# Design review: a minibinder for a Chloroflexota oxidoreductase

The starting design is a 79-residue helical minibinder against a PPOX class F420-dependent oxidoreductase from Chloroflexota.

Target: MRHIAGKLPTKEKLPMSAEINDNLKDLLERPLIVAFATSNPDGQPQVTPVWASLEGEQVWINSAVGRRKDRNIRANPKVTVLVIDPENAFHWAEIRGEVVEFDESDAALAHINKLSGMYAGNDDYYAWNPEGRGKEQRVIYKIQPTRVNGM

Starting binder: MTEEERLERLKARIRRLIRLIRAFDDEPDAQDVFYGPIYRQIREGRFSPETRRRIYEFLLREGGEEAARKAFADEAEES

Predicted starting complex, target first:
Amino acid sequence: MRHIAGKLPTKEKLPMSAEINDNLKDLLERPLIVAFATSNPDGQPQVTPVWASLEGEQVWINSAVGRRKDRNIRANPKVTVLVIDPENAFHWAEIRGEVVEFDESDAALAHINKLSGMYAGNDDYYAWNPEGRGKEQRVIYKIQPTRVNGM
Amino acid sequence: MTEEERLERLKARIRRLIRLIRAFDDEPDAQDVFYGPIYRQIREGRFSPETRRRIYEFLLREGGEEAARKAFADEAEES
Repeated sequence: MRHIAGKLPTKEKLPMSAEINDNLKDLLERPLIVAFATSNPDGQPQVTPVWASLEGEQVWINSAVGRRKDRNIRANPKVTVLVIDPENAFHWAEIRGEVVEFDESDAALAHINKLSGMYAGNDDYYAWNPEGRGKEQRVIYKIQPTRVNGM
Repeated sequence: MTEEERLERLKARIRRLIRLIRAFDDEPDAQDVFYGPIYRQIREGRFSPETRRRIYEFLLREGGEEAARKAFADEAEES
């Protein structure tokens, strides 16, 4: 029997979709601090605390074009989000995913304002961050989950 | 809780948050995570005008002009 190795077309890389369990969604709907992991070019993980929101089945994170995490994600879109309920350490979620869209439109400004409202109580982000007004390009990383763990 | 007790707890929190902000000096997204709670607590905390002045002076000493300005951004808009 002959094996036909190496001739079959490789499937295009498609993100494996995963749903975020309903019991974990509160972790992304509450203004909890999220640990956000990206890969540096040398393979060293970069992990920083950030804000995040749940938008449908996606996790959205906001940043500005040109930062380290922005360059990392554009080079390698595989990311991980970890959030732990500060009131119950046994309630947590690890969301492995891929950034499937970089949204630099006016929606990115609307999103950082939404996050500012959720986390800081002011939905005008640049009112308390005036030095960035007109000097940076906001971007939404739209993360499609590919594996979800937690309890 | 008395206003003085609330002030002492806020000061302790500010010291810790400012230390974290300094640890992330090249990471503005992370700094937002730590400035946000300071800003929010001062905005929503219902402190007397005298206590707010004490908080401002404390922030200025601990975190410098940027920390104080961000935390009291609402009052700058009224000027």

All structures and outcomes here are computed predictions, and real binding may differ.

Binder helix 2 and the preceding loop form most of the interface. The binder's Glu27 and Asp29 meet a basic patch made of target Arg67, Lys69 and Arg138, while its Phe24, Ala30, Val33 and Phe34 gather around target Pro49. The far end of helix 2, together with helix 4, lies along the target segment from Met118 to Glu131. Residues below belong to the binder unless marked as the target's.

## Candidate 1

With p.Glu27Arg/p.Asp29Glu/p.Val33Met, the design ranks far lower than the start and has no reliable pose. Originally, Glu27 forms a salt bridge with target Lys69, and Asp29 pairs with all three residues of the basic patch. Arginine probably brings repulsion here, although the longer side chains at 29 and 33 may also fit poorly.

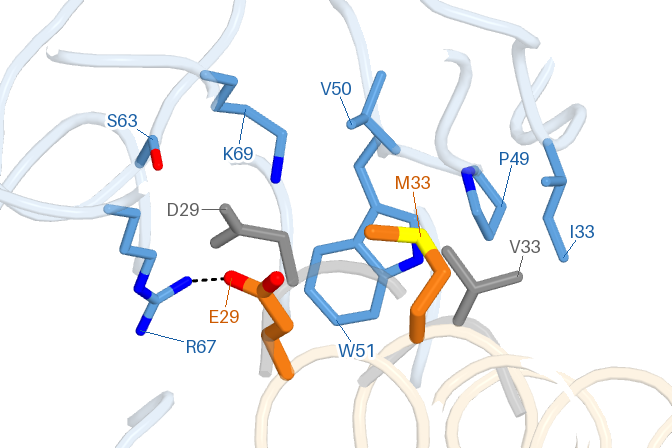
Substitutions p.Asp29Glu/p.Val33Met, with old side chains gray, new ones orange, and target residues including Pro49, Arg67 and Lys69 blue. Dashes in these pictures mark polar contacts in a single prediction; the text goes by what most predictions agree on, which may be fewer bonds.

## Candidate 2

The combination p.Tyr39Gln/p.Lys70Asn/p.Glu77Gly scores far below the start. Its placement is uncertain, but it removes the Tyr39 ring, which rests against target Trp128, and shortens Lys70, which hydrogen-bonds to target Asn129. Glycine may also loosen helix 4.

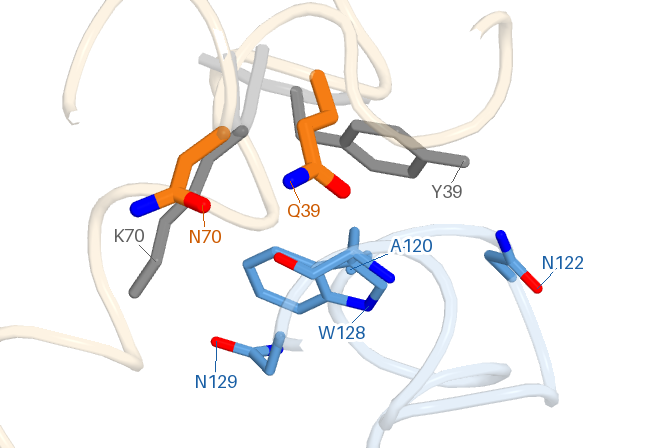
Substitutions p.Tyr39Gln/p.Lys70Asn, overlaid on the earlier pose beside target Asn122, Trp128 and Asn129.

## Candidate 3

The pair p.Arg53Gln/p.Lys70Arg ranks higher than the start and becomes the current lead. In helix 4, Lys70's hydrogen bond to target Asn129 gives way to one from Arg70 to the backbone of target Trp128, plus packing against both residues. Arginine's broad, flat end group plausibly suits this dual role. Position 53, in helix 3, makes no lasting target contact either way, though an indirect contribution remains possible. Elsewhere, Arg40 stops packing against target Gly121.

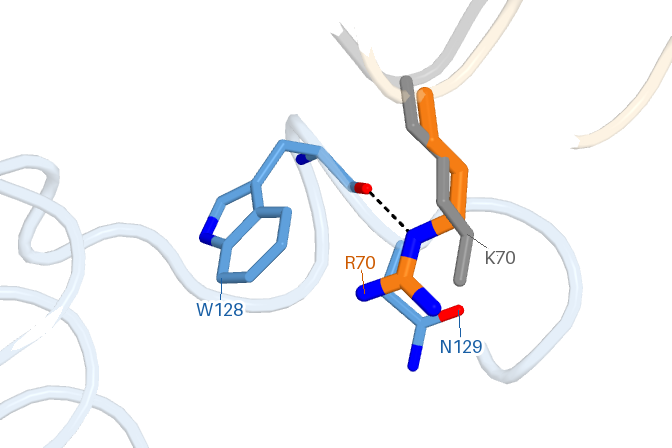
Substitution p.Lys70Arg beside target Trp128 and Asn129.

## Candidate 4

Introducing p.Gly36Ile/p.Tyr39Phe is predicted to weaken binding greatly relative to the current lead. Ile36 reaches target Trp51 and Trp128 from a helix 2 site where glycine makes little contact. Phe39 stays against target Trp128 but, lacking the hydroxyl, loses the hydrogen bond to target Asn122.

Arg40 and Arg43 find new backbone partners, while Asp32 loses its packing against target Trp51 and Tyr125. This suggests that the helix shifts, at a cost the added hydrophobic contact does not repay.

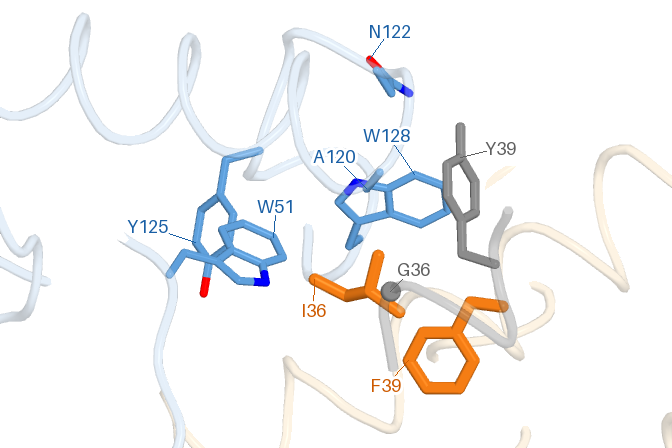
Substitutions p.Gly36Ile/p.Tyr39Phe among target Trp51, Asn122 and Trp128.

## Candidate 5

The candidate carrying p.Phe24Leu/p.Asp32Gln/p.Glu77Leu ranks far lower and cannot be placed with confidence. In the current lead, Phe24 covers target Thr48 and Pro49, while Asp32 lies against target Trp51 and hydrogen-bonds to target Tyr125. Losing either the aromatic ring or the short carboxylate could disturb that fit.

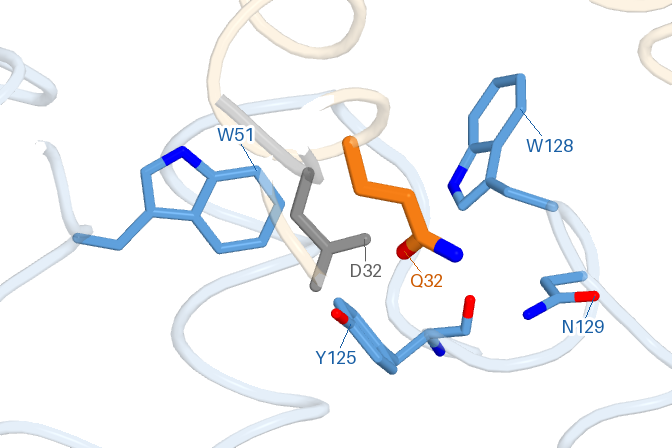
Substitution p.Asp32Gln near target Trp51 and Tyr125.

## Candidate 6

Together, p.Asp29Asn/p.Phe34Leu score far below the current lead, with no dependable pose. Asparagine keeps roughly Asp29's shape but lacks the charge for salt bridges to target Arg67, Lys69 and Arg138. That is a likely cause, but it cannot be separated from losing the Phe34 ring against target Pro49.

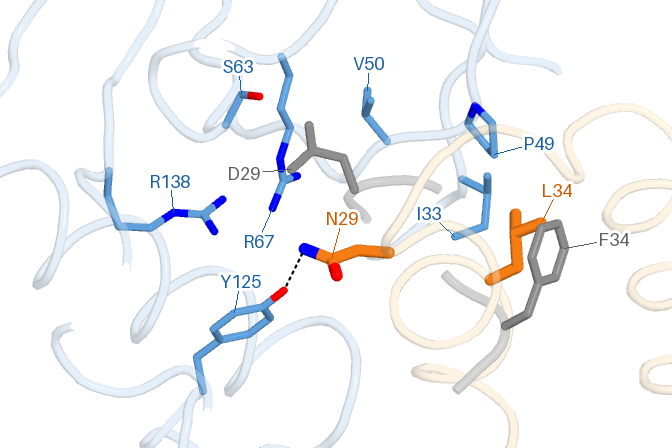
Substitutions p.Asp29Asn/p.Phe34Leu with target Pro49, Ser63, Arg67 and Arg138.

## Candidate 7

For p.Tyr39Lys/p.Glu66Asp/p.Ala73Asp, predicted binding is much weaker and the pose is unresolved. Tyr39 and Ala73 both touch target Trp128 in the current lead, so two charged replacements may suit that aromatic surface poorly. The effect of shortening Glu66, next to target Glu131, is unclear.

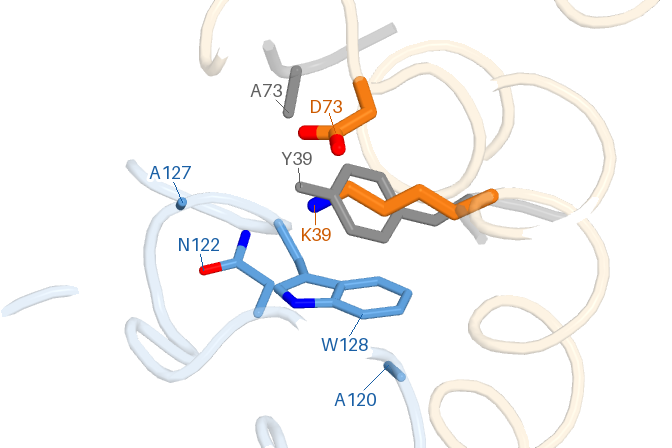
Substitutions p.Tyr39Lys/p.Ala73Asp around target Asn122, Ala127 and Trp128.

## Candidate 8

The set p.Phe24Tyr/p.Arg40Met/p.Ala73Trp ranks far lower than the current lead. Trp73 spreads over target Asn122, Ala127 and Trp128, where alanine touches only the last. However, Tyr39 loses its hold on target Asn122, perhaps crowded out by the new ring. Met40 gives up arginine's hydrogen bond to the backbone of target Tyr119, and Tyr24 keeps contact with target Pro49 but not Thr48. The wider packing apparently fails to offset these losses.

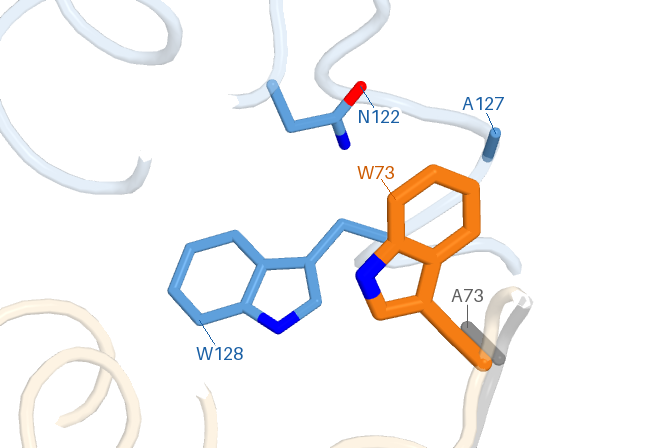
Substitution p.Ala73Trp beside target Asn122, Ala127 and Trp128.

## Candidate 9

With p.Asp32Gln/p.Tyr39Leu/p.Arg69Lys, the design scores far below the current lead, and no trustworthy pose emerges. The substitutions replace the hydrogen-bond partners of target Tyr125 and Asn122 and the salt-bridge partner of target Glu131. Since lysine preserves the charge, positions 32 and 39 seem the likelier causes.

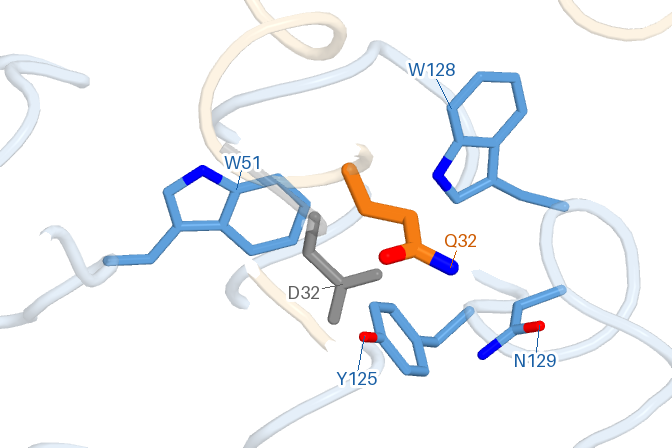
Substitution p.Asp32Gln with target Trp51, Tyr125 and Trp128.

## Candidate 10

Combining p.Ala30Phe/p.Val33Ala/p.Glu77Lys is predicted to weaken binding sharply and leaves the placement in doubt. In the current lead, Ala30 sits against target Pro49, and Val33 nestles among target Ile33, Pro49 and Val50. Phenylalanine may overfill the first site while alanine underfills the second.

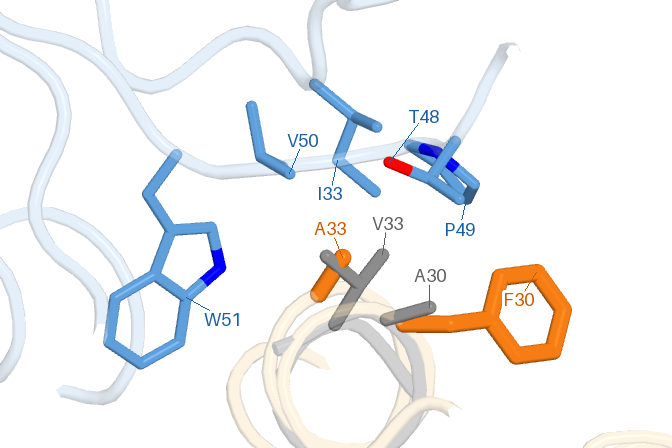
Substitutions p.Ala30Phe/p.Val33Ala near target Ile33, Pro49 and Val50.

## Candidate 11

The pair p.Val33Trp/p.Arg43His ranks far lower, without a credible pose. Tryptophan is probably too large for valine's hydrophobic site, and histidine may be too short to reproduce Arg43's hydrogen bond to the backbone of target Gly121.

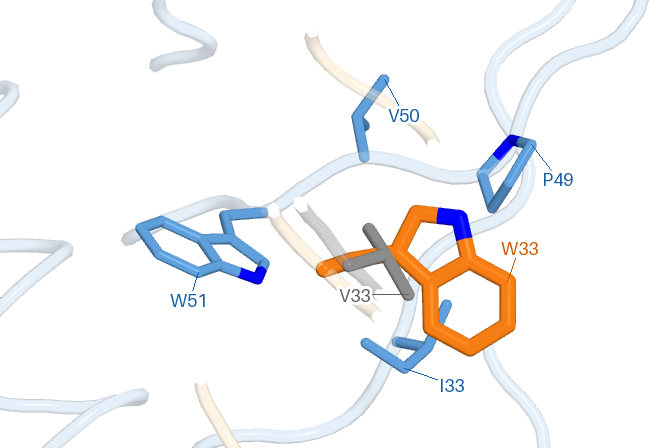
Substitution p.Val33Trp among target Ile33, Pro49, Val50 and Trp51.

## Candidate 12

After p.Glu27Gln/p.Pro28Ala/p.Arg40Lys, the design scores far below the current lead. Its new contacts are uncertain, but glutamine cannot keep Glu27's salt bridge to target Lys69. Pro28's packing against target Arg67 and Arg40's hydrogen bond to the backbone of target Tyr119 may also suffer.

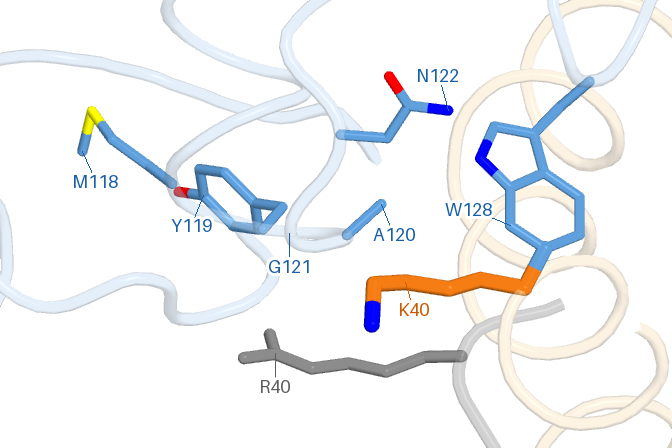
Substitution p.Arg40Lys beside target Tyr119, Ala120 and Gly121.

## Candidate 13

The candidate carrying p.Gly36Ser/p.Glu77Ala/p.Glu78Ala scores above the current lead and replaces it. Gly36 only grazes target Ala120 and Trp128, whereas serine packs against both, plausibly filling a small gap. Neither new alanine makes a lasting target contact, but they may stabilize helix 4 or help by removing negative charge, so serine cannot take sole credit.

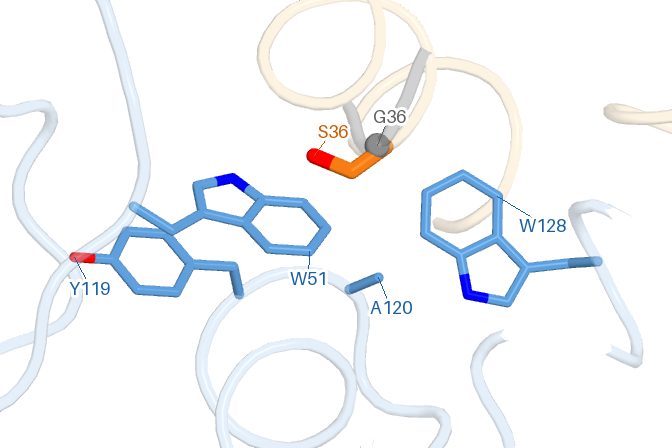
Substitution p.Gly36Ser near target Ala120 and Trp128.

## Candidate 14

The charge reversals p.Asp32Arg/p.Arg43Glu rank far lower than the current lead and yield no reliable pose. Arginine may crowd Asp32's site against target Trp51 and Tyr125. Glutamate cannot donate the hydrogen bonds that Arg43 now makes to the backbone of target Ala120 and Gly121.

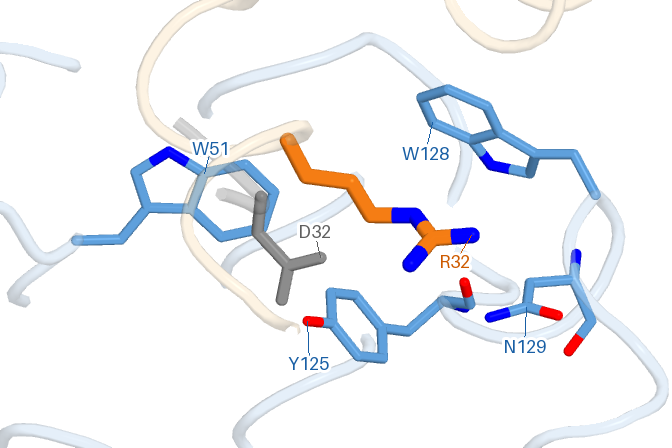
Substitution p.Asp32Arg beside target Trp51 and Tyr125.

## Candidate 15

With p.Ser36Gly/p.Arg43Gln, the design ranks lower than the current lead. Restoring glycine leaves only glancing contact with target Ala120 and Trp128, and Gln43 loses arginine's hold on the target backbone. Either loss could explain the decline.

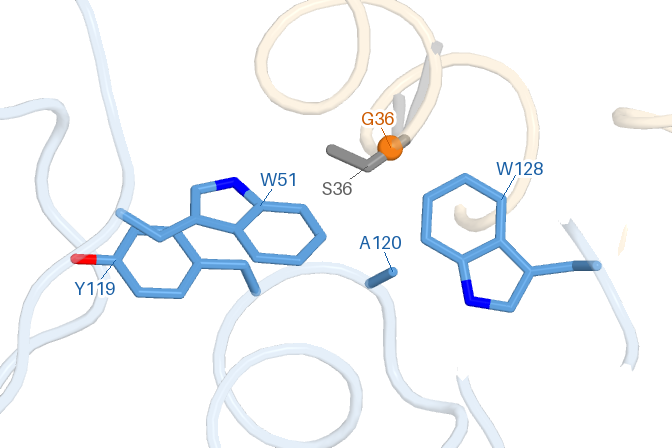
Substitution p.Ser36Gly with target Ala120 and Trp128.

## Candidate 16

Pairing p.Arg43Gln/p.Phe72Leu is predicted to weaken binding greatly. Gln43 merely brushes target Ala120, again without the backbone hydrogen bonds. Position 72 makes no stable target contact before or after, yet neighbouring Ala73 loses its packing against target Trp128. Phe72 may therefore help position helix 4.

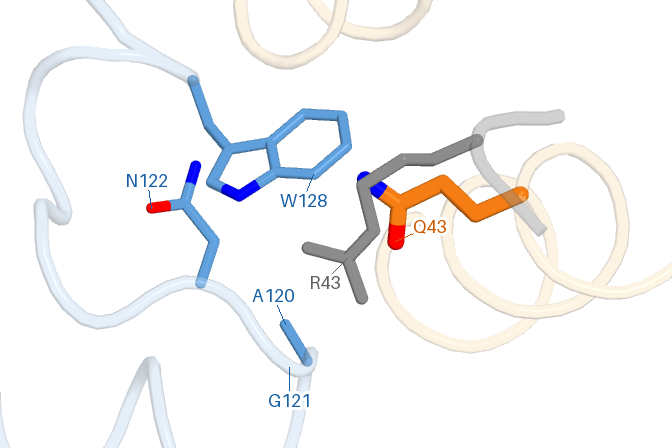
Substitution p.Arg43Gln near target Ala120, Gly121 and Asn122.

## The final design

Candidate 13 is the best overall and ranks far higher than the start. It carries p.Gly36Ser/p.Arg53Gln/p.Lys70Arg/p.Glu77Ala/p.Glu78Ala, and its interface is predicted with confidence.

Final binder: MTEEERLERLKARIRRLIRLIRAFDDEPDAQDVFYSPIYRQIREGRFSPETRQRIYEFLLREGGEEAARRAFADEAAAS

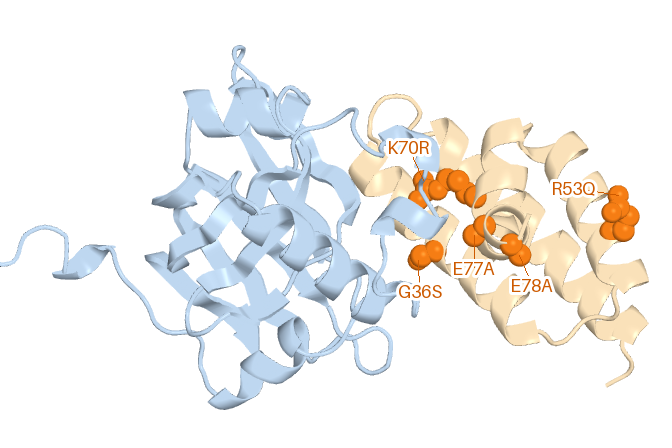
The final complex, with the target pale blue, the binder pale orange, and side chains that differ from the start as orange spheres.

## What this target wants from a binder

Every candidate changes several residues, so preferences at individual positions are inferences.

Around the start of helix 2, the predictions favor acidic Glu27 and Asp29 facing the target's basic patch, and the short carboxylate of Asp32 beside target Trp51 and Tyr125. Target Pro49 appears to want closely fitted hydrophobic partners: aromatic Phe24 and Phe34, small Ala30 and medium-sized Val33.

Around target Trp128, the predictions favor small Ser36 and Ala73, along with Tyr39, whose ring packs there while its hydroxyl reaches target Asn122. Arginines at 43 and 70 supply long hydrogen-bond donors for the target backbone.

The predictions argue against neutralizing or reversing the acids at 27, 29 and 32, adding bulk at 30, 33, 36 or 73, and replacing Tyr39 or Arg43. They favor modest additions of packing that preserve the interface's existing polar anchors.